Researcher: The target is human beta-nerve growth factor: SSSHPIFHRGEFSVCDSVSVWVGDKTTATDIKGKEVMVLGEVNINNSVFKQYFFETKCRDPNPVDSGCRGIDSKHWNSYCTTTHTFVKALTMDGKQAAWRFIRIDTACVCVLSRKAVRRA

The starting nanobody, numbered sequentially along its chain, is: QWQLVESGGGLVQAGGSLRLSCTASGFSIRASFVAWYRQTAGNEREWVAFITSSGRAKYAKSVKGRFTISRDNAKNTVYLQMNSLKPEDTAVYYCATVFLGPNPYEIETYWGQGTPVTVSS

Predicted structure:
């Protein structure tokens, strides 16, 4: 079997992340790469609407000395990096308010590159 | 009629001060986000400062420490106090606010007509 049917005693993250609700965002980069103002508080039907964003980023780009946890450092360079996604938010630029897609931090992923092979 | 009217602009020497006013009529500014922008000829409007309905203020780097935005709900007015003025602050200054209608895609941006500010060296 075994190729052992019990694979691990537990699960370990390759990268460590942290998540937070952001309720005080004031500026952001939109999908076109332009900086826009994020309208954190707006009036809708005489009620104040607040915008919150759930963001996830890397805790540490190198959870171990060689980079990502669990990577063969003999053959690979590795590091953890924060990736982004786009979400709709109420924003304003110098012309008008609009719902625009803005970039937010969404995950922490391991990036690998192969180490150079030297000739003997 | 729903309007924003800026006032208080004029000619001032470098190092001087001006206080701009943005007064709303036809609606209450109390629950509104209000921003100041400025524009020079041939350029897009540049953000200067904003104030939230709760009174939190933020400033562009070029004006932080010199400009102060504030709100007087009783007068339905937002102010921009501009101190230590420089020739590069010369622009037409606009205030703006945003409403959302019952449909969340019904977004209206209200701009004032602008008040010109000239800072001579």
């Amino acid at each position: 079997s075994s190729s052992h049917p019990i694979f691990h005693r537990g699960e370990f993250s390759v990268c460590d992340s942290v998540s937070v609700w952001v309720g005080d965002k004031t500026t952001a980069t939109d999908i076109k790469g332009k900086e826009v103002m994020v309208l954190g508080e707006v009036n809708i039907n005489n009620s104040v609407f607040k915008q919150y964003f759930f963001e996830t980023k890397c805790r540490d780009p190198n959870p171990v000395d060689s980079g990502c946890r669990g990577i063969d450092s003999k053959h690979w360079n590795s590091y953890c990096t924060t990736t982004h996604t786009f979400v709709k938010a109420l924003t304003m630029d110098g012309k008008q308010a609009a719902w625009r897609f803005i970039r937010i931090d969404t995950a922490c992923v391991c990036v690998l590159s192969r180490k150079a092979v030297r000739r003997a | 009629q729903w309007q924003l009217v800026e006032s208080g602009g004029g000619l001032v020497q470098a190092g001087g001060s001006l206080r701009l006013s943005c007064t709303a009529s036809g609606f209450s500014i109390r629950a509104s986000f209000v921003a100041w922008y400025r524009q020079t000829a041939g350029n897009e409007r540049e953000w200067v400062a904003f104030i939230t309905s709760s009174g939190r203020a933020k400033y562009a780097k070029s004006v932080k420490g010199r400009f102060t935005i504030s709100r007087d709900n009783a007068k339905n007015t937002v102010y921009l106090q501009m101190n230590s003025l420089k020739p590069e602050d010369t622009a037409v200054y606009y205030c703006a606010t945003v409403f959302l209608g019952p449909n969340p895609y019904e977004i209206e941006t209200y701009w004032g007509q602008g008040t010109p500010v000239t800072v001579s060296s």

Modeller: Every structure and binding effect here is a computed prediction, not a measurement.

Researcher: The first round is S54K, in the binder's CDR2. Ser54 hydrogen-bonds to target Glu41 through both backbone and side chain. What does lysine do?

Modeller: Predicted affinity is about the same, so serine stays. Both bonds go and the lysine sits near the like charge of target Lys50. New contacts elsewhere, including binder Ala35 against target Met37, may compensate.

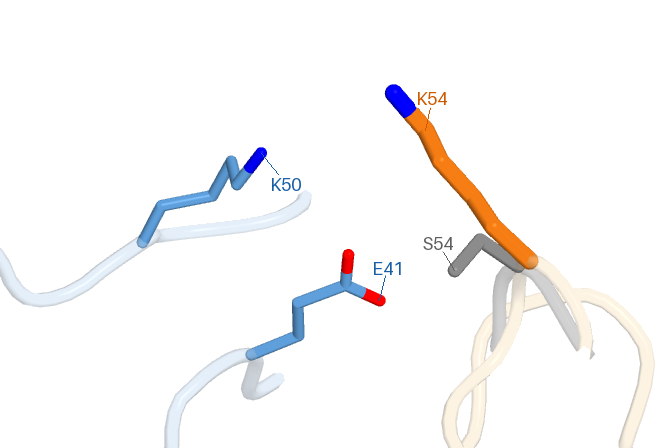
S54K beside target Glu41 and Lys50, with the old side chain in gray, the new one in orange and target residues in blue. The close-ups each come from a single predicted structure, whose polar contacts are dashed; the text counts only contacts that most of the models share.

Researcher: What about Y105F in CDR3, where the tyrosine has no steady contact with the target?

Modeller: The swap is predicted to weaken binding and is dropped. Phe105 only grazes target Trp99, and binder Ser53 loses its hydrogen bond to target Glu41 while other contacts form. These shifts don't clearly explain the cost of removing a hydroxyl.

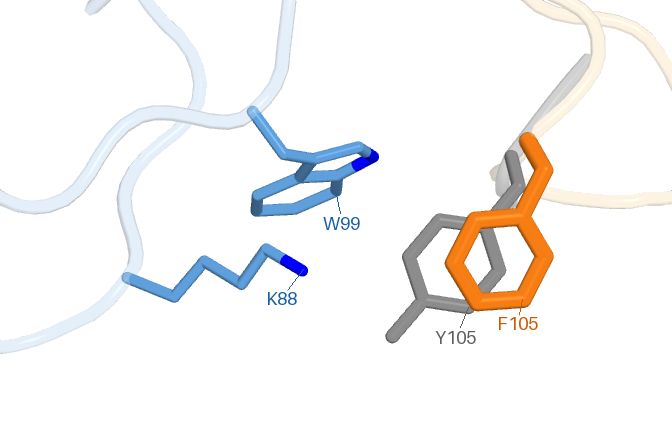
Y105F with target Lys88 and Trp99.

Researcher: Phe33, in CDR1, rests against target Met37 and Leu39. How does F33L fare?

Modeller: Predicted affinity falls, so Phe33 stays. The complex is too uncertain for new contacts to be read. Leucine is also hydrophobic, but may be too small to cover this patch as the ring does.

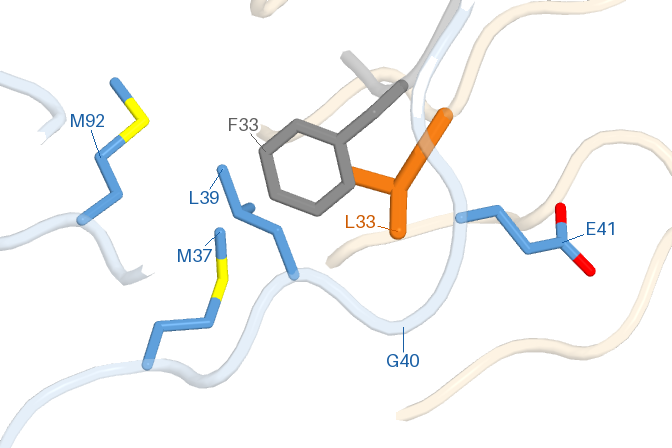
F33L with target Met37, Leu39 and Met92.

Researcher: Thr109, in CDR3, lies against target Gln96 and hydrogen-bonds to the backbone of target Ala97. What happens with T109V?

Modeller: It is expected to reduce affinity, and threonine is retained. No reliable binding arrangement emerges. Valine has nearly the same shape, with a methyl in place of the hydroxyl, which suggests that the hydrogen bond matters.

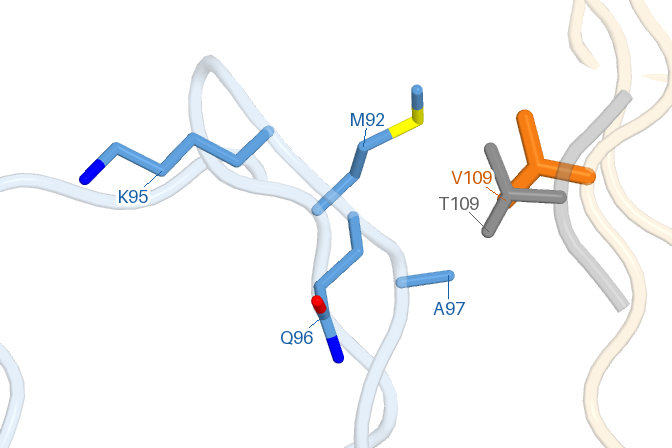
T109V with target Met92, Lys95, Gln96 and Ala97.

Researcher: Back in CDR2, Thr52 only brushes target Glu41. What does T52Y do?

Modeller: It is predicted to strengthen binding, and this becomes the working design. Tyr52 lies against target Gly40 and Glu41 and hydrogen-bonds to the Gly40 backbone. Glycine leaves room for a ring to approach the chain, though the benefit could come either from adding tyrosine or from removing threonine.

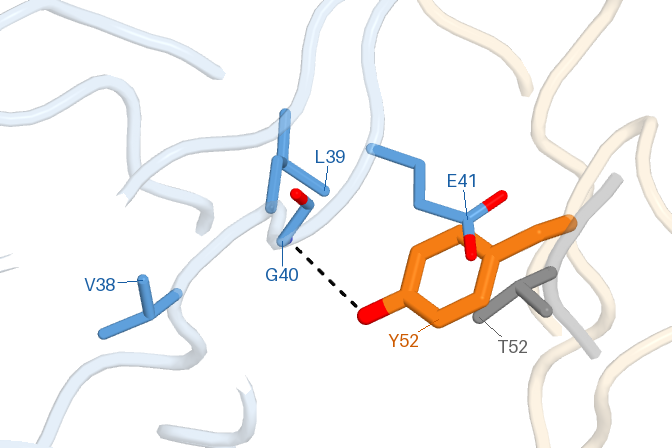
T52Y with target Val38, Leu39, Gly40 and Glu41.

Researcher: Then Y52S replaces that ring on target Gly40 and Glu41 with a small side chain. What follows?

Modeller: Predicted affinity hardly moves, and Tyr52 stays. Serine just grazes Glu41, while binder Ser53 regains a hydrogen bond to that residue that it lost with T52Y. The ring's contacts therefore look dispensable, and threonine's branched shape may simply suit this spot poorly.

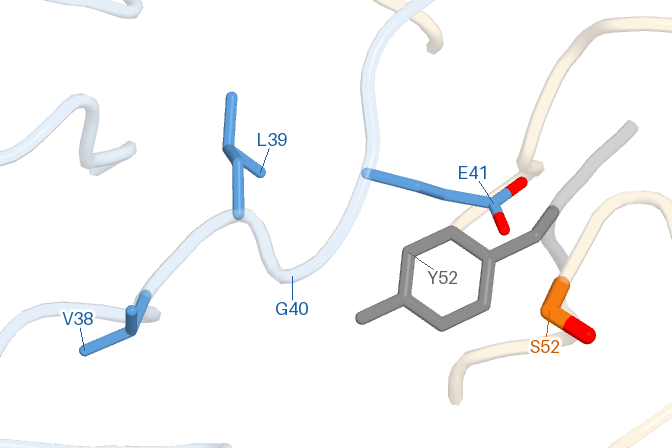
Y52S with the target stretch from Val38 to Glu41.

Researcher: The next round is S32N, in CDR1. Ser32 makes no consistent contact with the target.

Modeller: Predicted affinity rises slightly, and Asn32 joins the working design. It has no steady contact either, but its neighbour Phe33 now reaches target Met92. The effect may be indirect, through the way the loop sits.

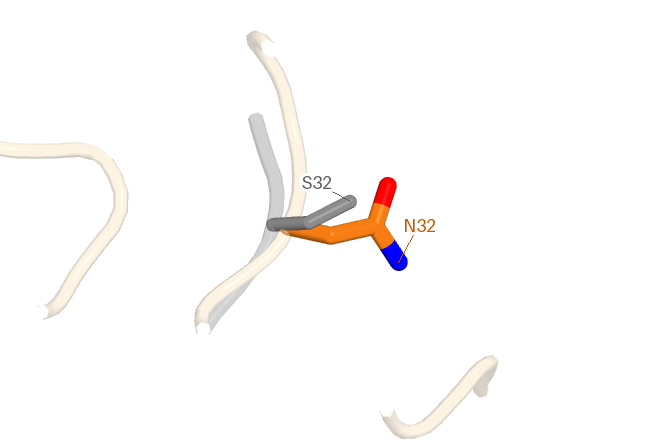
S32N, with no target residue close enough to be drawn.

Researcher: Lys58, in CDR2, makes glancing contact with target Asp24 and Thr26. What about K58N?

Modeller: It is expected to enhance affinity slightly and is carried forward. Asn58 settles against Thr26, although binder Trp47 loses its contact there. A shorter, neutral side chain may fit more easily than a flexible lysine that forms no steady salt bridge with Asp24.

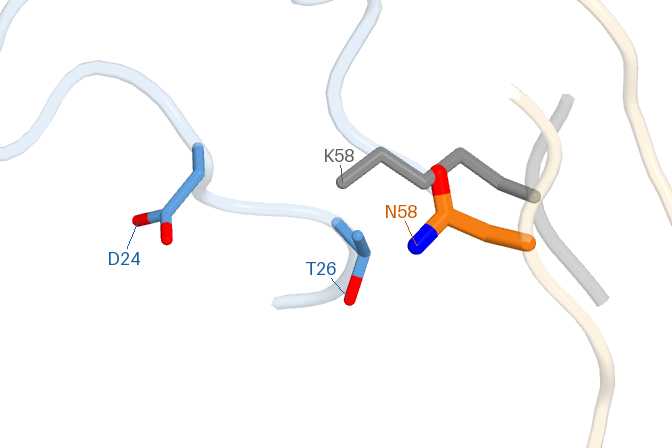
K58N with target Asp24 and Thr26.

Researcher: Tyr52 still lies on target Gly40 and Glu41, bonded to the Gly40 backbone. How does Y52H compare?

Modeller: Predicted affinity falls sharply, so tyrosine remains. His52 keeps the Gly40 contacts but leaves Glu41, touching target Asp24 and Thr26 and bonding to the backbone of target Lys25. Farther away, binder Glu44 loses a salt bridge with target Lys34. The polar ring may favor a shifted pose that gains local contacts at the expense of the wider interface.

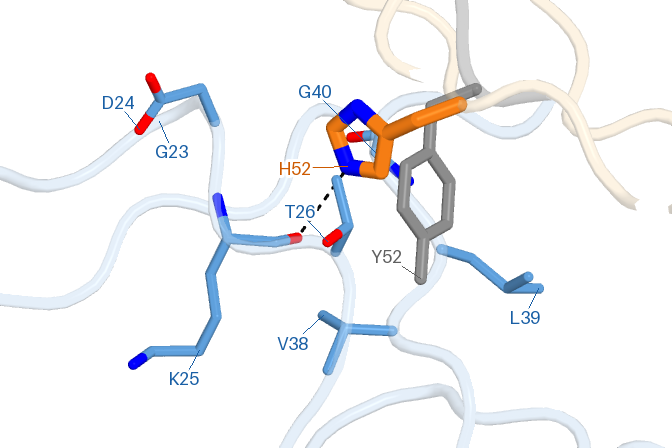
Y52H, with the old binder laid onto the new pose, near target Asp24, Lys25, Thr26 and Gly40.

Researcher: In CDR3, Val98 sits against target Ala97. What comes of V98N?

Modeller: It is predicted to weaken binding greatly and is discarded. Asn98 touches target Leu39 instead, and the hydrogen bonds from binder Arg45, Tyr52 and Ser54 to target Gly94, Gly40 and Glu41, respectively, disappear as CDR1 picks up contacts. An amide probably lacks good partners in this nonpolar spot, which could unsettle the whole pose.

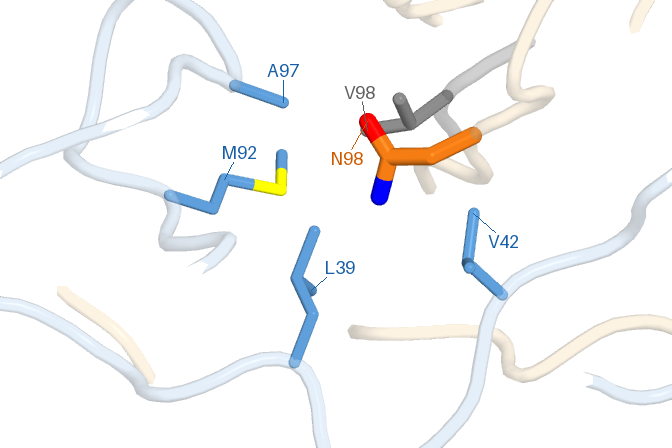
V98N with target Leu39, Val42, Met92 and Ala97.

Researcher: I29V trims one carbon from a CDR1 residue with no steady target contact. Does it register?

Modeller: Predicted affinity rises a little, so Val29 enters the working design. It makes no steady contact either, and binder Tyr37 stops touching target Met37. The contacts don't explain the gain.

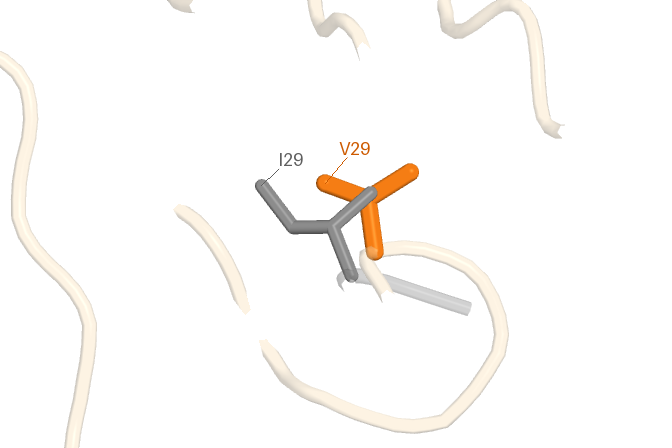
I29V, with no target residue near enough to show.

Researcher: Pro104, in CDR3, hydrogen-bonds through its backbone to target Trp99. What does P104I change?

Modeller: Expected affinity is essentially unchanged, and proline stays. Ile104 keeps the bond and adds side-chain contact with Trp99. Since either residue supplies the backbone bond, the side chain may be secondary here.

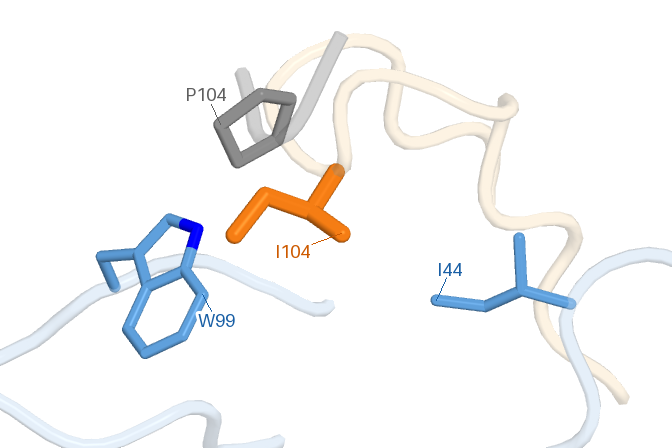
P104I with target Ile44 and Trp99.

Researcher: Y52F removes the hydroxyl from Tyr52, which bonds to the backbone of target Gly40. What is the result?

Modeller: Predicted binding holds about level, and the working design keeps tyrosine. Phe52 still lies against target Gly40 and Glu41, without the hydrogen bond. That bond seems to add little, in keeping with the serine result.

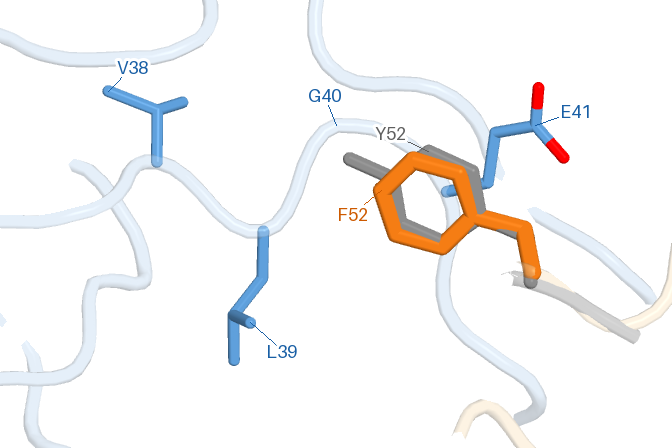
Y52F beside target Val38, Leu39, Gly40 and Glu41.

Researcher: And Y52T, putting the original residue back in place of the ring on target Gly40 and Glu41?

Modeller: That is expected to reduce affinity, so Tyr52 stays. Thr52 touches and hydrogen-bonds to Glu41, but binder Arg56 loses its salt bridge with that glutamate and sits near the like charge of target Lys50. Since serine is tolerated, small size is an unlikely cause. Threonine's branch close to the backbone may change how CDR2 meets Glu41.

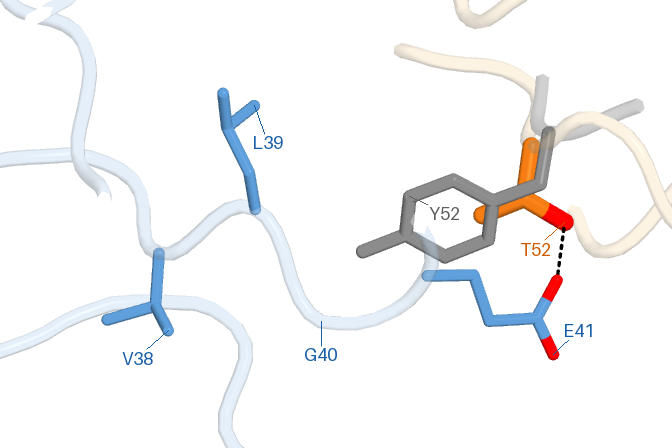
Y52T alongside the target segment from Val38 to Glu41.

Researcher: Binder Asn58 rests on target Thr26. How does N58M do?

Modeller: Predicted affinity is much the same, and asparagine is kept. Met58 also rests on Thr26, while binder Phe50 trades that residue for target Leu39. The position seems to accept either a polar or a nonpolar neutral side chain.

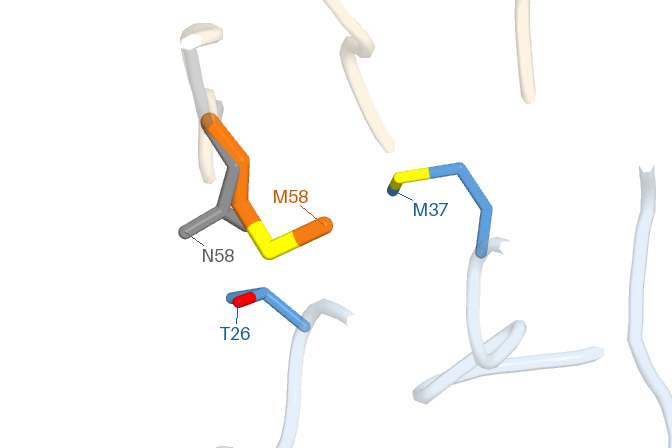
N58M with target Thr26 and Met37.

Researcher: Leu100, in CDR3, nestles against target Val42, Ile44 and Leu90. What about L100F?

Modeller: There is no clear change in predicted affinity, so leucine stays. Phe100 touches the same residues. This hydrophobic patch apparently has room for a ring, but leucine may already cover it well enough.

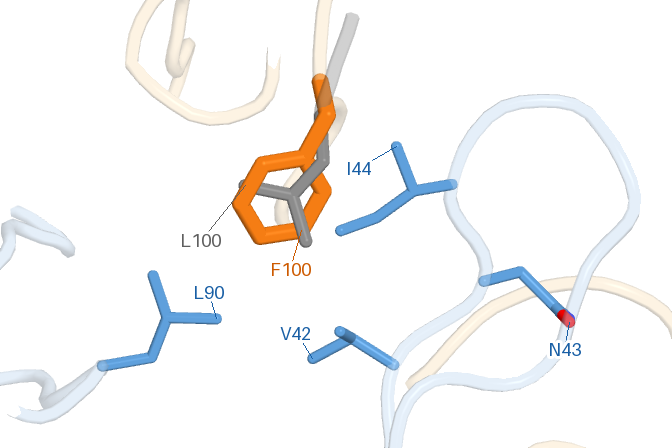
L100F with target Val42, Asn43, Ile44 and Leu90.

Researcher: Which design comes out best overall?

Modeller: The one carrying I29V, S32N, T52Y and K58N. It is predicted to bind far more strongly than the starting nanobody, with moderate confidence in the modelled interface. Its sequence is: QWQLVESGGGLVQAGGSLRLSCTASGFSVRANFVAWYRQTAGNEREWVAFIYSSGRANYAKSVKGRFTISRDNAKNTVYLQMNSLKPEDTAVYYCATVFLGPNPYEIETYWGQGTPVTVSS

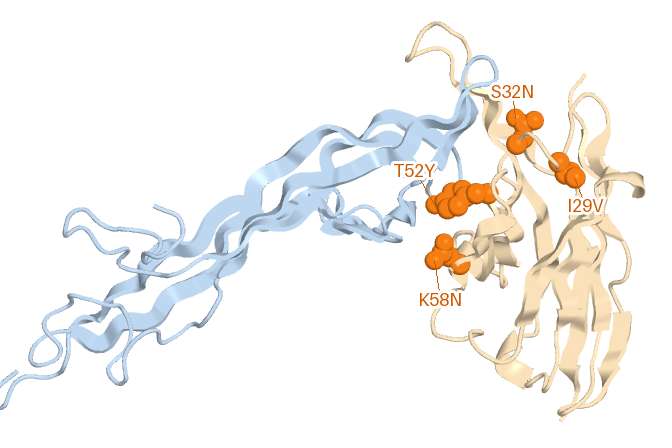
The whole final complex, with the target in pale blue, the binder in pale orange and the side chains that differ from the start as orange spheres.

Researcher: So what does this target want from a binder?

Modeller: The predictions favor nonpolar side chains over its hydrophobic surface: binder Phe33 on target Met37, Leu39 and Met92, binder Val98 on target Ala97, and leucine or phenylalanine at binder position 100 on target Val42, Ile44 and Leu90.

They also favor hydrogen bonds to the target's backbone, notably from the hydroxyl of binder Thr109 to Ala97. The binder's framework residues Tyr37, Arg45 and Trp111 bond to the backbone of target Asp93, Gly94 and Lys95, respectively, while binder Glu44 and Arg56 form salt bridges with target Lys34 and Glu41. No swap tests those framework residues or Arg56 directly.

Elsewhere on the binder, the predictions accept tyrosine, phenylalanine or serine at 52, asparagine or methionine at 58, and proline or isoleucine at 104. They slightly prefer Val29 and Asn32, which have no steady target contact. They argue most strongly against histidine at 52 and asparagine at 98, and also against threonine at 52, leucine at 33, phenylalanine at 105 and valine at 109.